Side-chain swaps in a minibinder against SarZ

The starting design was a 63-residue, four-helix minibinder: SRLAEQVLRLLVAFIEGDYEAFYETLGEIFGEESVERALREVRSPSPEVQGLRVYKALIERAQ

Its target was the HTH-type transcriptional regulator SarZ: MSTAKKVINELLVEVFNHILSIEGSKLKERGVKISMNEMHVLEAIQKTDYPAMSNIARRLRVTVGTLTTSVNRLVEKGYATRKREEEDKRKVIISLTNKAREALKIHEEFHEEMLDALFEDMNLAEDEVLLQSLENLSEYFKNKY

Modelled complex:
């Protein structure tokens, strides 16, 4: 592995850690009372065309058992509902409530801000673009949080 | 370059919570067998923590 590739990998680990920390803080600041794990589950439900438990779990690359735990909490908190299909009672479809849609809007606004910072002034095609993108994202985190 | 595009895809996928794209891109960089092995070894109820831990395991093994 080249030295430049090693430096990039280490920087990405730091960026990923920052993303996790700041997303959690942003939700708390805006009064959203679910965890980042729960938020990512809501997002997966929203983005899955046929949101059966197996399809959502596949999208997240987690087991259905792990997903069940998160979905239980989301249902208890009023963010999701379950519907069993009439034709196949083993298939449970997950639907979002309005409360979930409001929380997702806050999360989506944060994602848009991060993506805008990442792509600001990009000239695609070179390794310098990658380094500048990581610098832009690092500056965004420093200035916002 | 191809690697630069793949790293950008990883970053975007992680930010958006698109773990299917995240793991597919890791498979392109590190090989699907390595990713599946790391997924079996790294278990987390949190998809985002799982993704980060898998990535860290892959870069450590590549060194």
């Amino acid at each position: 592995m080249s030295t430049a590739k090693k430096v990039i990998n280490e920087l990405l680990v730091e960026v990923f850690n920052h993303i996790l920390s700041i997303e959690g803080s942003k939700l708390k600041e805006r009064g959203v009372k679910i965890s980042m794990n729960e938020m990512h589950v809501l997002e997966a439900i929203q983005k899955t065309d046929y949101p059966a438990m197996s399809n959502i779990a596949r999208r997240l690359r987690v087991t259905v058992g792990t997903l069940t735990t998160s979905v239980n909490r989301l249902v208890e908190k009023g963010y999701a509902t379950r519907k069993r299909e009439e034709e196949d009672k083993r298939k449970v479809i997950i639907s979002l409530t309005n409360k979930a849609r409001e929380a997702l809007k806050i999360h989506e606004e944060f994602h848009e801000e991060m993506l805008d910072a990442l792509f600001e002034d990009m000239n695609l095609a070179e390794d310098e673009v990658l380094l500048q993108s990581l610098e832009n994202l690092s500056e965004y985190f420093k200035n916002k949080y | 370059s191809r690697l630069a595009e793949q790293v950008l895809r990883l970053l975007v996928a992680f930010i958006e919570g698109d773990y299917e794209a995240f793991y597919e891109t890791l498979g392109e960089i590190f090989g699907e067998e390595s990713v599946e092995r790391a997924l079996r070894e790294v278990r987390s109820p949190s998809p985002e923590v799982q993704g980060l831990r898998v990535y860290k395991a892959l870069i450590e093994r590549a060194q």

All structures and effects here came from a predictive model, not from measurement, and real binding may differ.

Binder helix 1 laid Val7, Leu11, Val12, Phe14 and Ile15 along a largely hydrophobic surface that included target Leu12, Phe16, Ile19, Leu115 and Leu118. From helix 4, Leu52 and Tyr55 met target Val13 and Phe16, while Glu48 sat by target Asn37 and His40. Each variant was compared with the parent, meaning the best design up to that point.

For the L11I variant, predicted binding was on par with the parent's. In helix 1, leucine had rested against target Phe16 and Leu118, whereas isoleucine met Leu12 and Leu118. One hydrophobic contact apparently stood in for another.

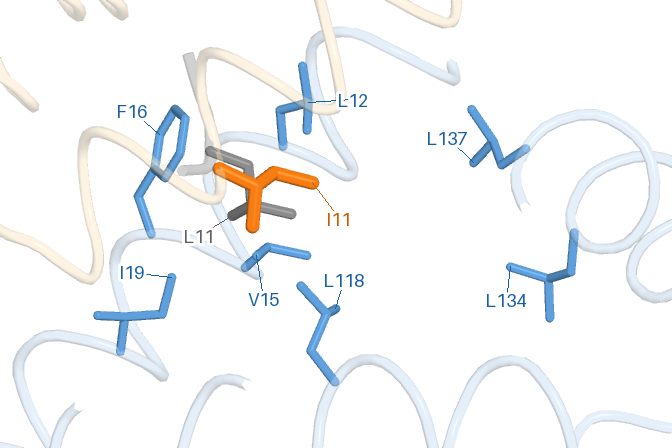
L11I near target Leu12, Phe16 and Leu118, with the old side chain gray, the new one orange and target residues blue. Each close-up shows one of several predicted models, with close polar atoms joined by dashes; the discussion ignores those that don't recur across predictions.

S46M was likely neutral for binding. The serine, in the loop before helix 4, had only grazed target Asn37. Methionine lay more fully against it, but a greasy contact with a polar amide seemed to add little.

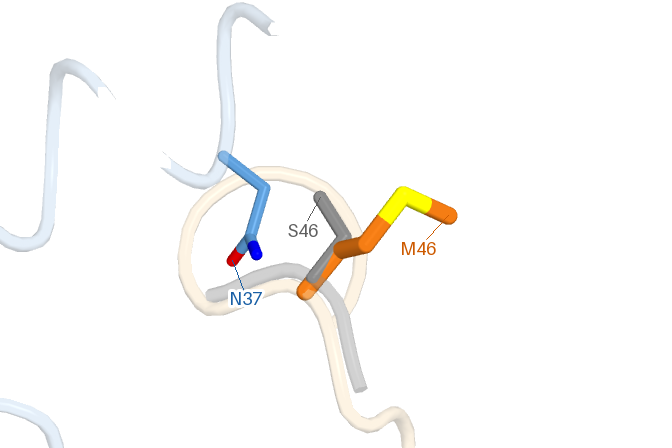
S46M beside target Asn37.

E48K was worth a look because it greatly improved modelled binding. Glutamate had hydrogen-bonded to target His40 and the Asn37 backbone. Lysine gave up those bonds and contact with Met36, stayed against Leu20 and His40, and formed a salt bridge with target Glu23. Pairing with that acid probably drove the gain, even though binder Glu36 lost its salt bridge to target Arg61. This variant became the parent.

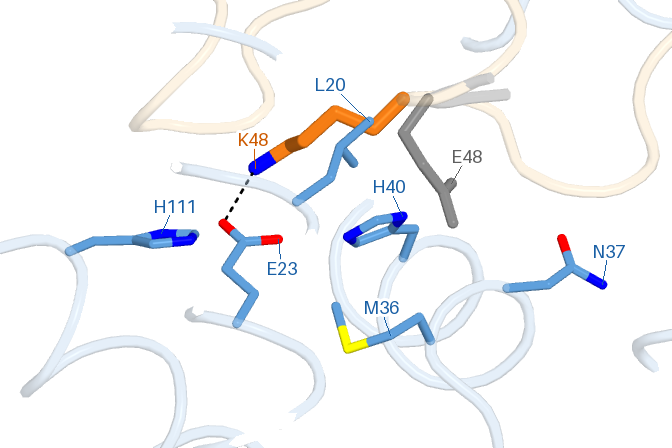
E48K among target Leu20, Glu23, Asn37 and His40.

All told, the L10Q variant was predicted to bind much as the parent did. Both side chains merely brushed target Leu12 and Phe16 from helix 1, which may be why a polar residue was tolerated.

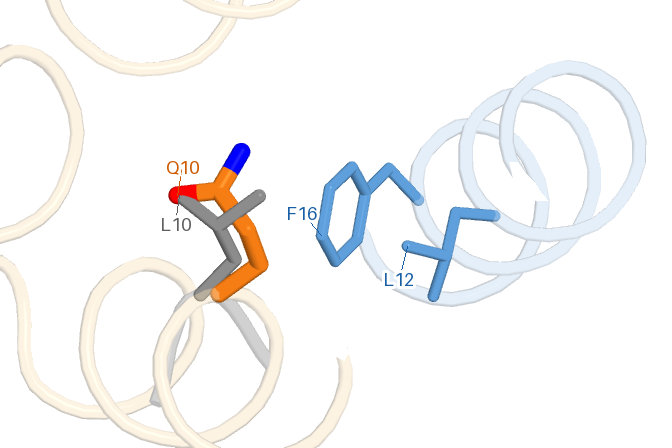
L10Q near target Leu12 and Phe16.

Due to L52M, the modelled interaction was undermined. From helix 4, leucine had reached target Val13, Phe16, Asn17 and Leu20; methionine kept only Phe16 and Leu20. The branched side chain presumably filled this patch better than a slender, flexible one.

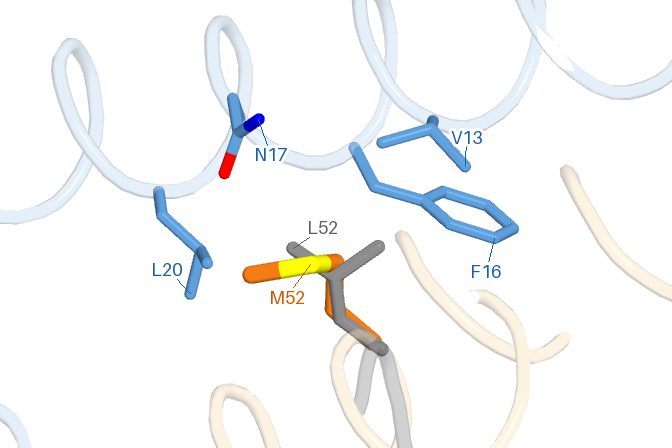
L52M against target Val13, Phe16, Asn17 and Leu20.

The S1A, L8M and K48M variant was expected to bind far less avidly than the parent. Binder Ser1 had made backbone hydrogen bonds to target Glu126 and Asp127, Leu8 had skimmed target Val129 and Ser133, and Lys48 had paired with target Glu23. The variant could not be placed reliably. Losing the lysine's charge was a plausible cause, but the swaps were not tested separately.

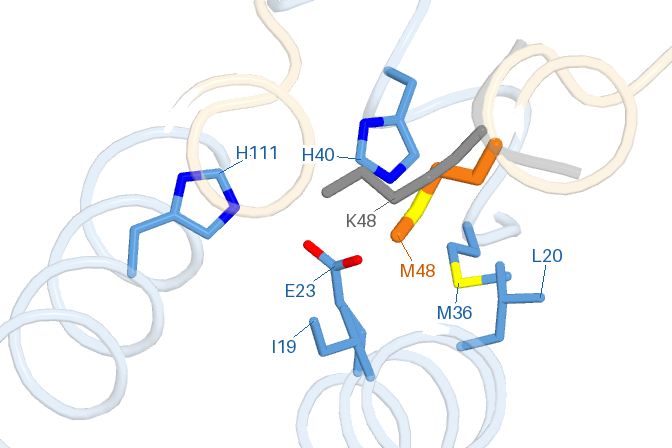
K48M near target Leu20, Glu23 and His40.

For the I15V variant, we expected weaker binding than the parent's. Valine kept this helix 1 position's contacts with target His111, Met114 and Leu115, including the backbone hydrogen bond to His111, but no longer reached Ile19. Being one carbon smaller, it probably underfilled the pocket.

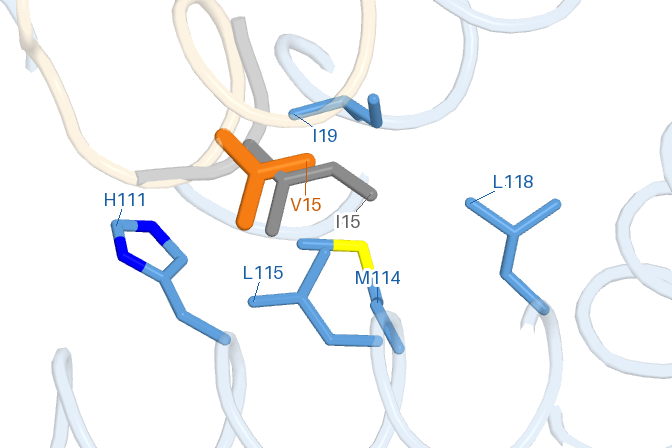
I15V among target Ile19, His111, Met114 and Leu115.

I15H was predicted to be highly detrimental to binding. Histidine also lost target Ile19, although it added contact with Phe110 and a hydrogen bond to the His111 backbone. Farther away, binder Ser1 lost its hydrogen bonds. A flat, polar ring seemed a poor substitute for isoleucine in this mostly nonpolar pocket.

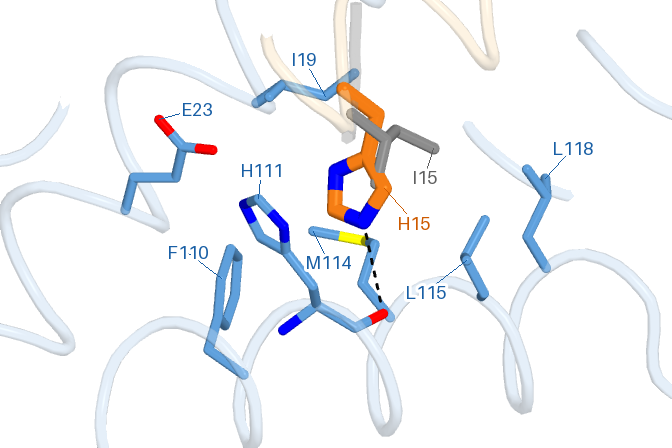
I15H among target Ile19, Phe110, His111 and Met114.

S1K was notable because it severely impaired computed binding. The binder's N-terminal serine had bonded through its backbone to target Glu126 and Asp127, while lysine found no lasting partner. A positive charge might have seemed suited to those acids, but no salt bridge formed. The contacts did not explain so large a drop.

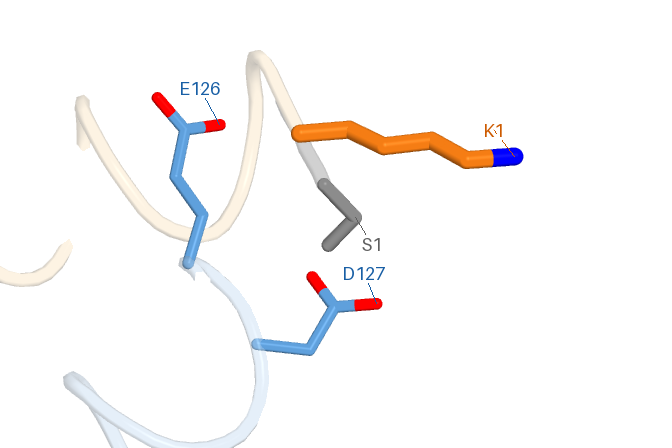
S1K near target Glu126 and Asp127.

Overall, the F14W variant bound far more weakly in the prediction. Tryptophan met the same target residues from helix 1 as phenylalanine had: Phe16, Ile19 and Leu20. The local contacts thus offered no explanation, though the larger ring may have shifted the fit, since binder Leu52 lost target Asn17.

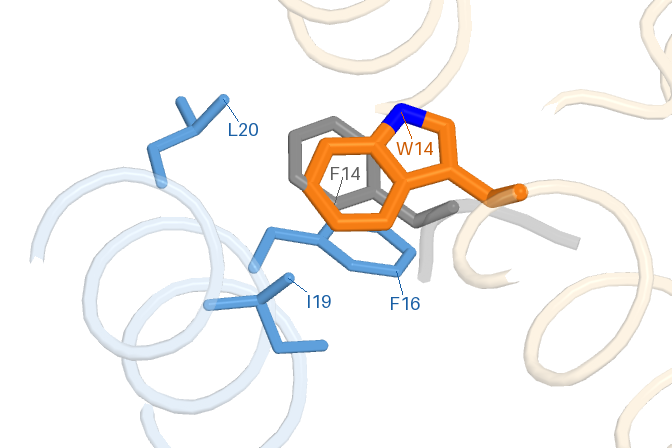
F14W against target Phe16, Ile19 and Leu20.

With I15A, the predicted interaction was badly undermined. Alanine retained the backbone hydrogen bond to target His111 but lost all of isoleucine's packing against Ile19, His111, Met114 and Leu115. Alongside the milder result for valine, this suggested that the cost grew as nonpolar bulk was removed.

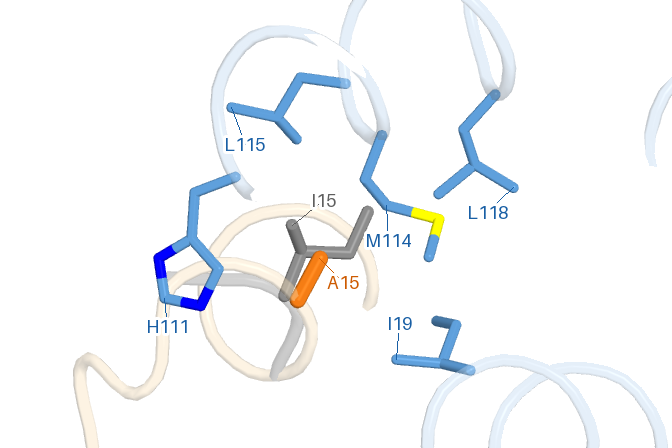
I15A among target Ile19, His111, Met114 and Leu115.

The V12F, I15H and E16G variant was expected to bind far less tightly than the parent. The original helix 1 residues had all touched target Leu115, with Val12 also meeting target Phe119. No dependable arrangement emerged for the variant. I15H had been costly alone, and phenylalanine's bulk or glycine's tendency to loosen helices may have added to the damage.

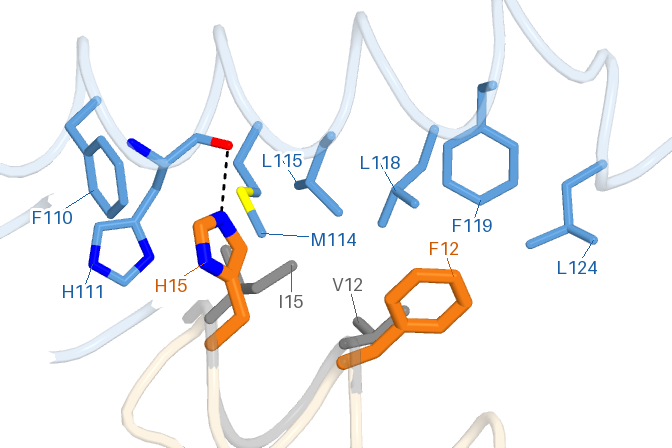
I15H and V12F near target His111, Leu115 and Phe119.

For the S46D variant, we expected stronger binding than the parent's. In the parent, the loop serine touched target Asn37 and hydrogen-bonded to His40. Aspartate kept both interactions, lay against His40 and added a hydrogen bond to the Asn37 backbone. Its carboxylate apparently suited this polar spot in a way methionine had not. S46D was carried forward with E48K.

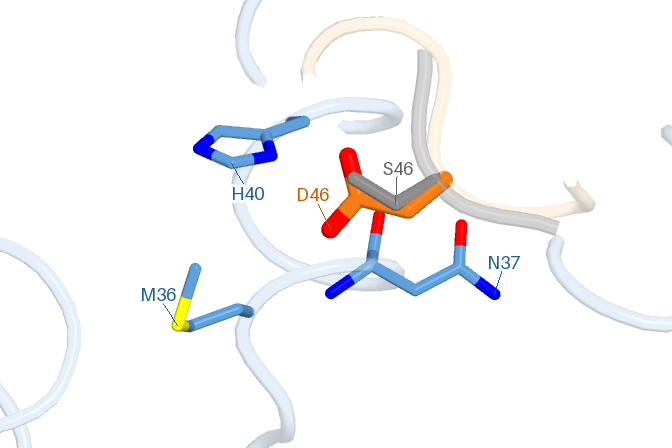
S46D beside target Met36, Asn37 and His40.

Together, F14L, F22K and P47F were likely very detrimental to binding. Binder Phe14 and Phe22 had both leaned on target Phe16, and Pro47, at the start of helix 4, on target His40 and Leu60. The variant's placement was too uncertain to show contacts. Lost aromatic packing, a charge beside a hydrophobic patch and crowding were all possible causes.

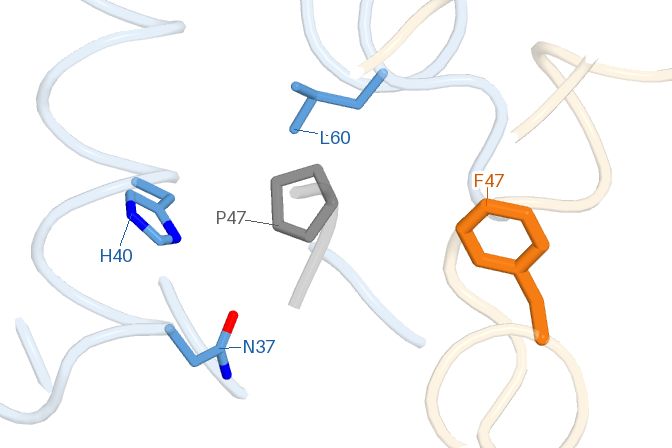
P47F, with the variant laid onto the parent's pose, near target Asn37, His40 and Leu60.

The combination of G17S, F30Y and Q50K merited a look because it improved predicted binding. In the loop after helix 1, Ser17 hydrogen-bonded to target Glu43, which glycine had hardly reached. Tyr30 in helix 2 grazed target Asn9, where phenylalanine had lacked a regular partner. Lys50 in helix 4 kept glutamine's hydrogen bond to the target Arg61 backbone but lost that to Leu60. The new serine bond may have helped, though no swap was isolated. All three entered the parent.

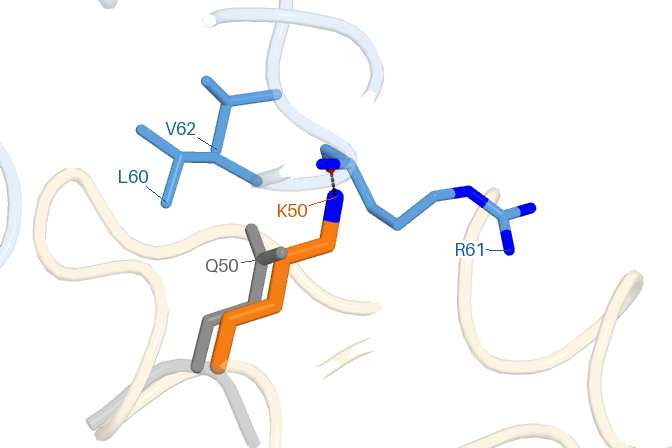
Q50K beside target Leu60, Arg61 and Val62.

All told, the S1N, F22L and Y30H variant was modelled to bind about as well as the parent. Binder Asn1 only skimmed target Glu126 and Asp127, Leu22 lost target Phe16, and His30 lost the faint touch on target Asn9. These contacts seemed dispensable in this combination, so lost hydrogen bonds alone were unlikely to explain the S1K result.

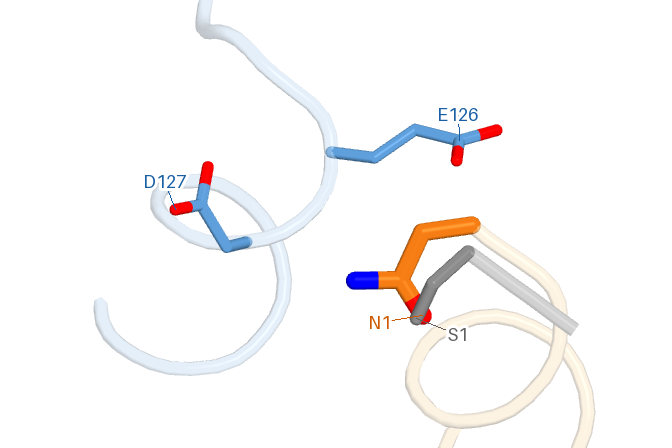
S1N near target Glu126 and Asp127.

After V49A, the computed interaction was essentially undisturbed in strength. Both side chains made only glancing contact with target Leu20 from helix 4, so trimming the valine probably removed little that mattered.

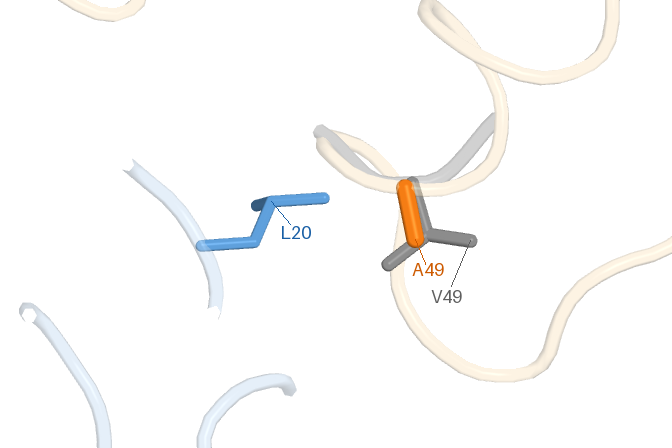
V49A beside target Leu20.

The E16Y variant was expected to bind less avidly than the parent. At the end of helix 1, tyrosine kept the backbone hydrogen bond to target Lys47 and contact with Leu115, and added His111 and Tyr145. At the other end, however, binder Ser1 lost its hydrogen bonds and Ala4 left target Leu130. Accommodating the ring may have unseated the helix.

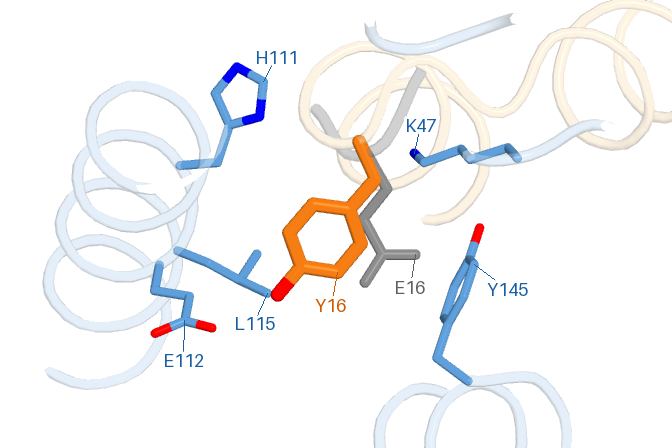
E16Y among target Lys47, His111, Leu115 and Tyr145.

The best design carried G17S, F30Y, S46D, E48K and Q50K, had a confidently modelled interface, and was predicted to bind far better than the start: SRLAEQVLRLLVAFIESDYEAFYETLGEIYGEESVERALREVRSPDPKVKGLRVYKALIERAQ

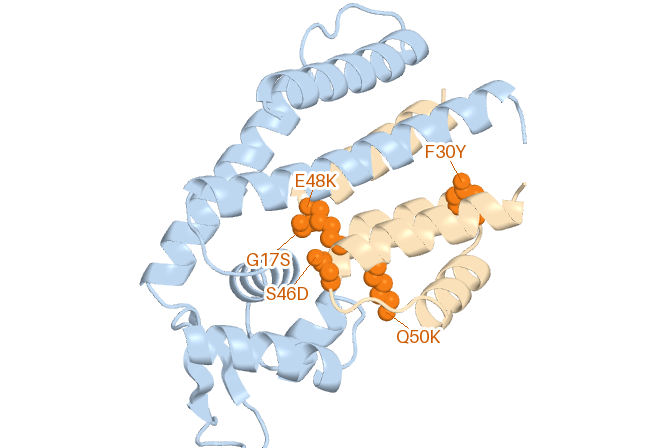
The final complex, with the target pale blue, the binder pale orange and side chains that differ from the start as orange spheres.

Against SarZ, the predictions favored a closely fitted hydrophobic center: binder Phe14 against target Phe16, Ile19 and Leu20; binder Ile15 against target His111, Met114 and Leu115; and binder Leu52 against target Val13 and Phe16. Around it, they favored polar side chains with definite partners, above all Lys48 for target Glu23, then Asp46 for target Asn37 and His40, and possibly Ser17 for target Glu43. Binder positions 10, 11 and 49 tolerated the swaps tried. The predictions argued against a smaller or polar residue at binder position 15, tryptophan at 14, methionine at 52, tyrosine at 16 and lysine at 1.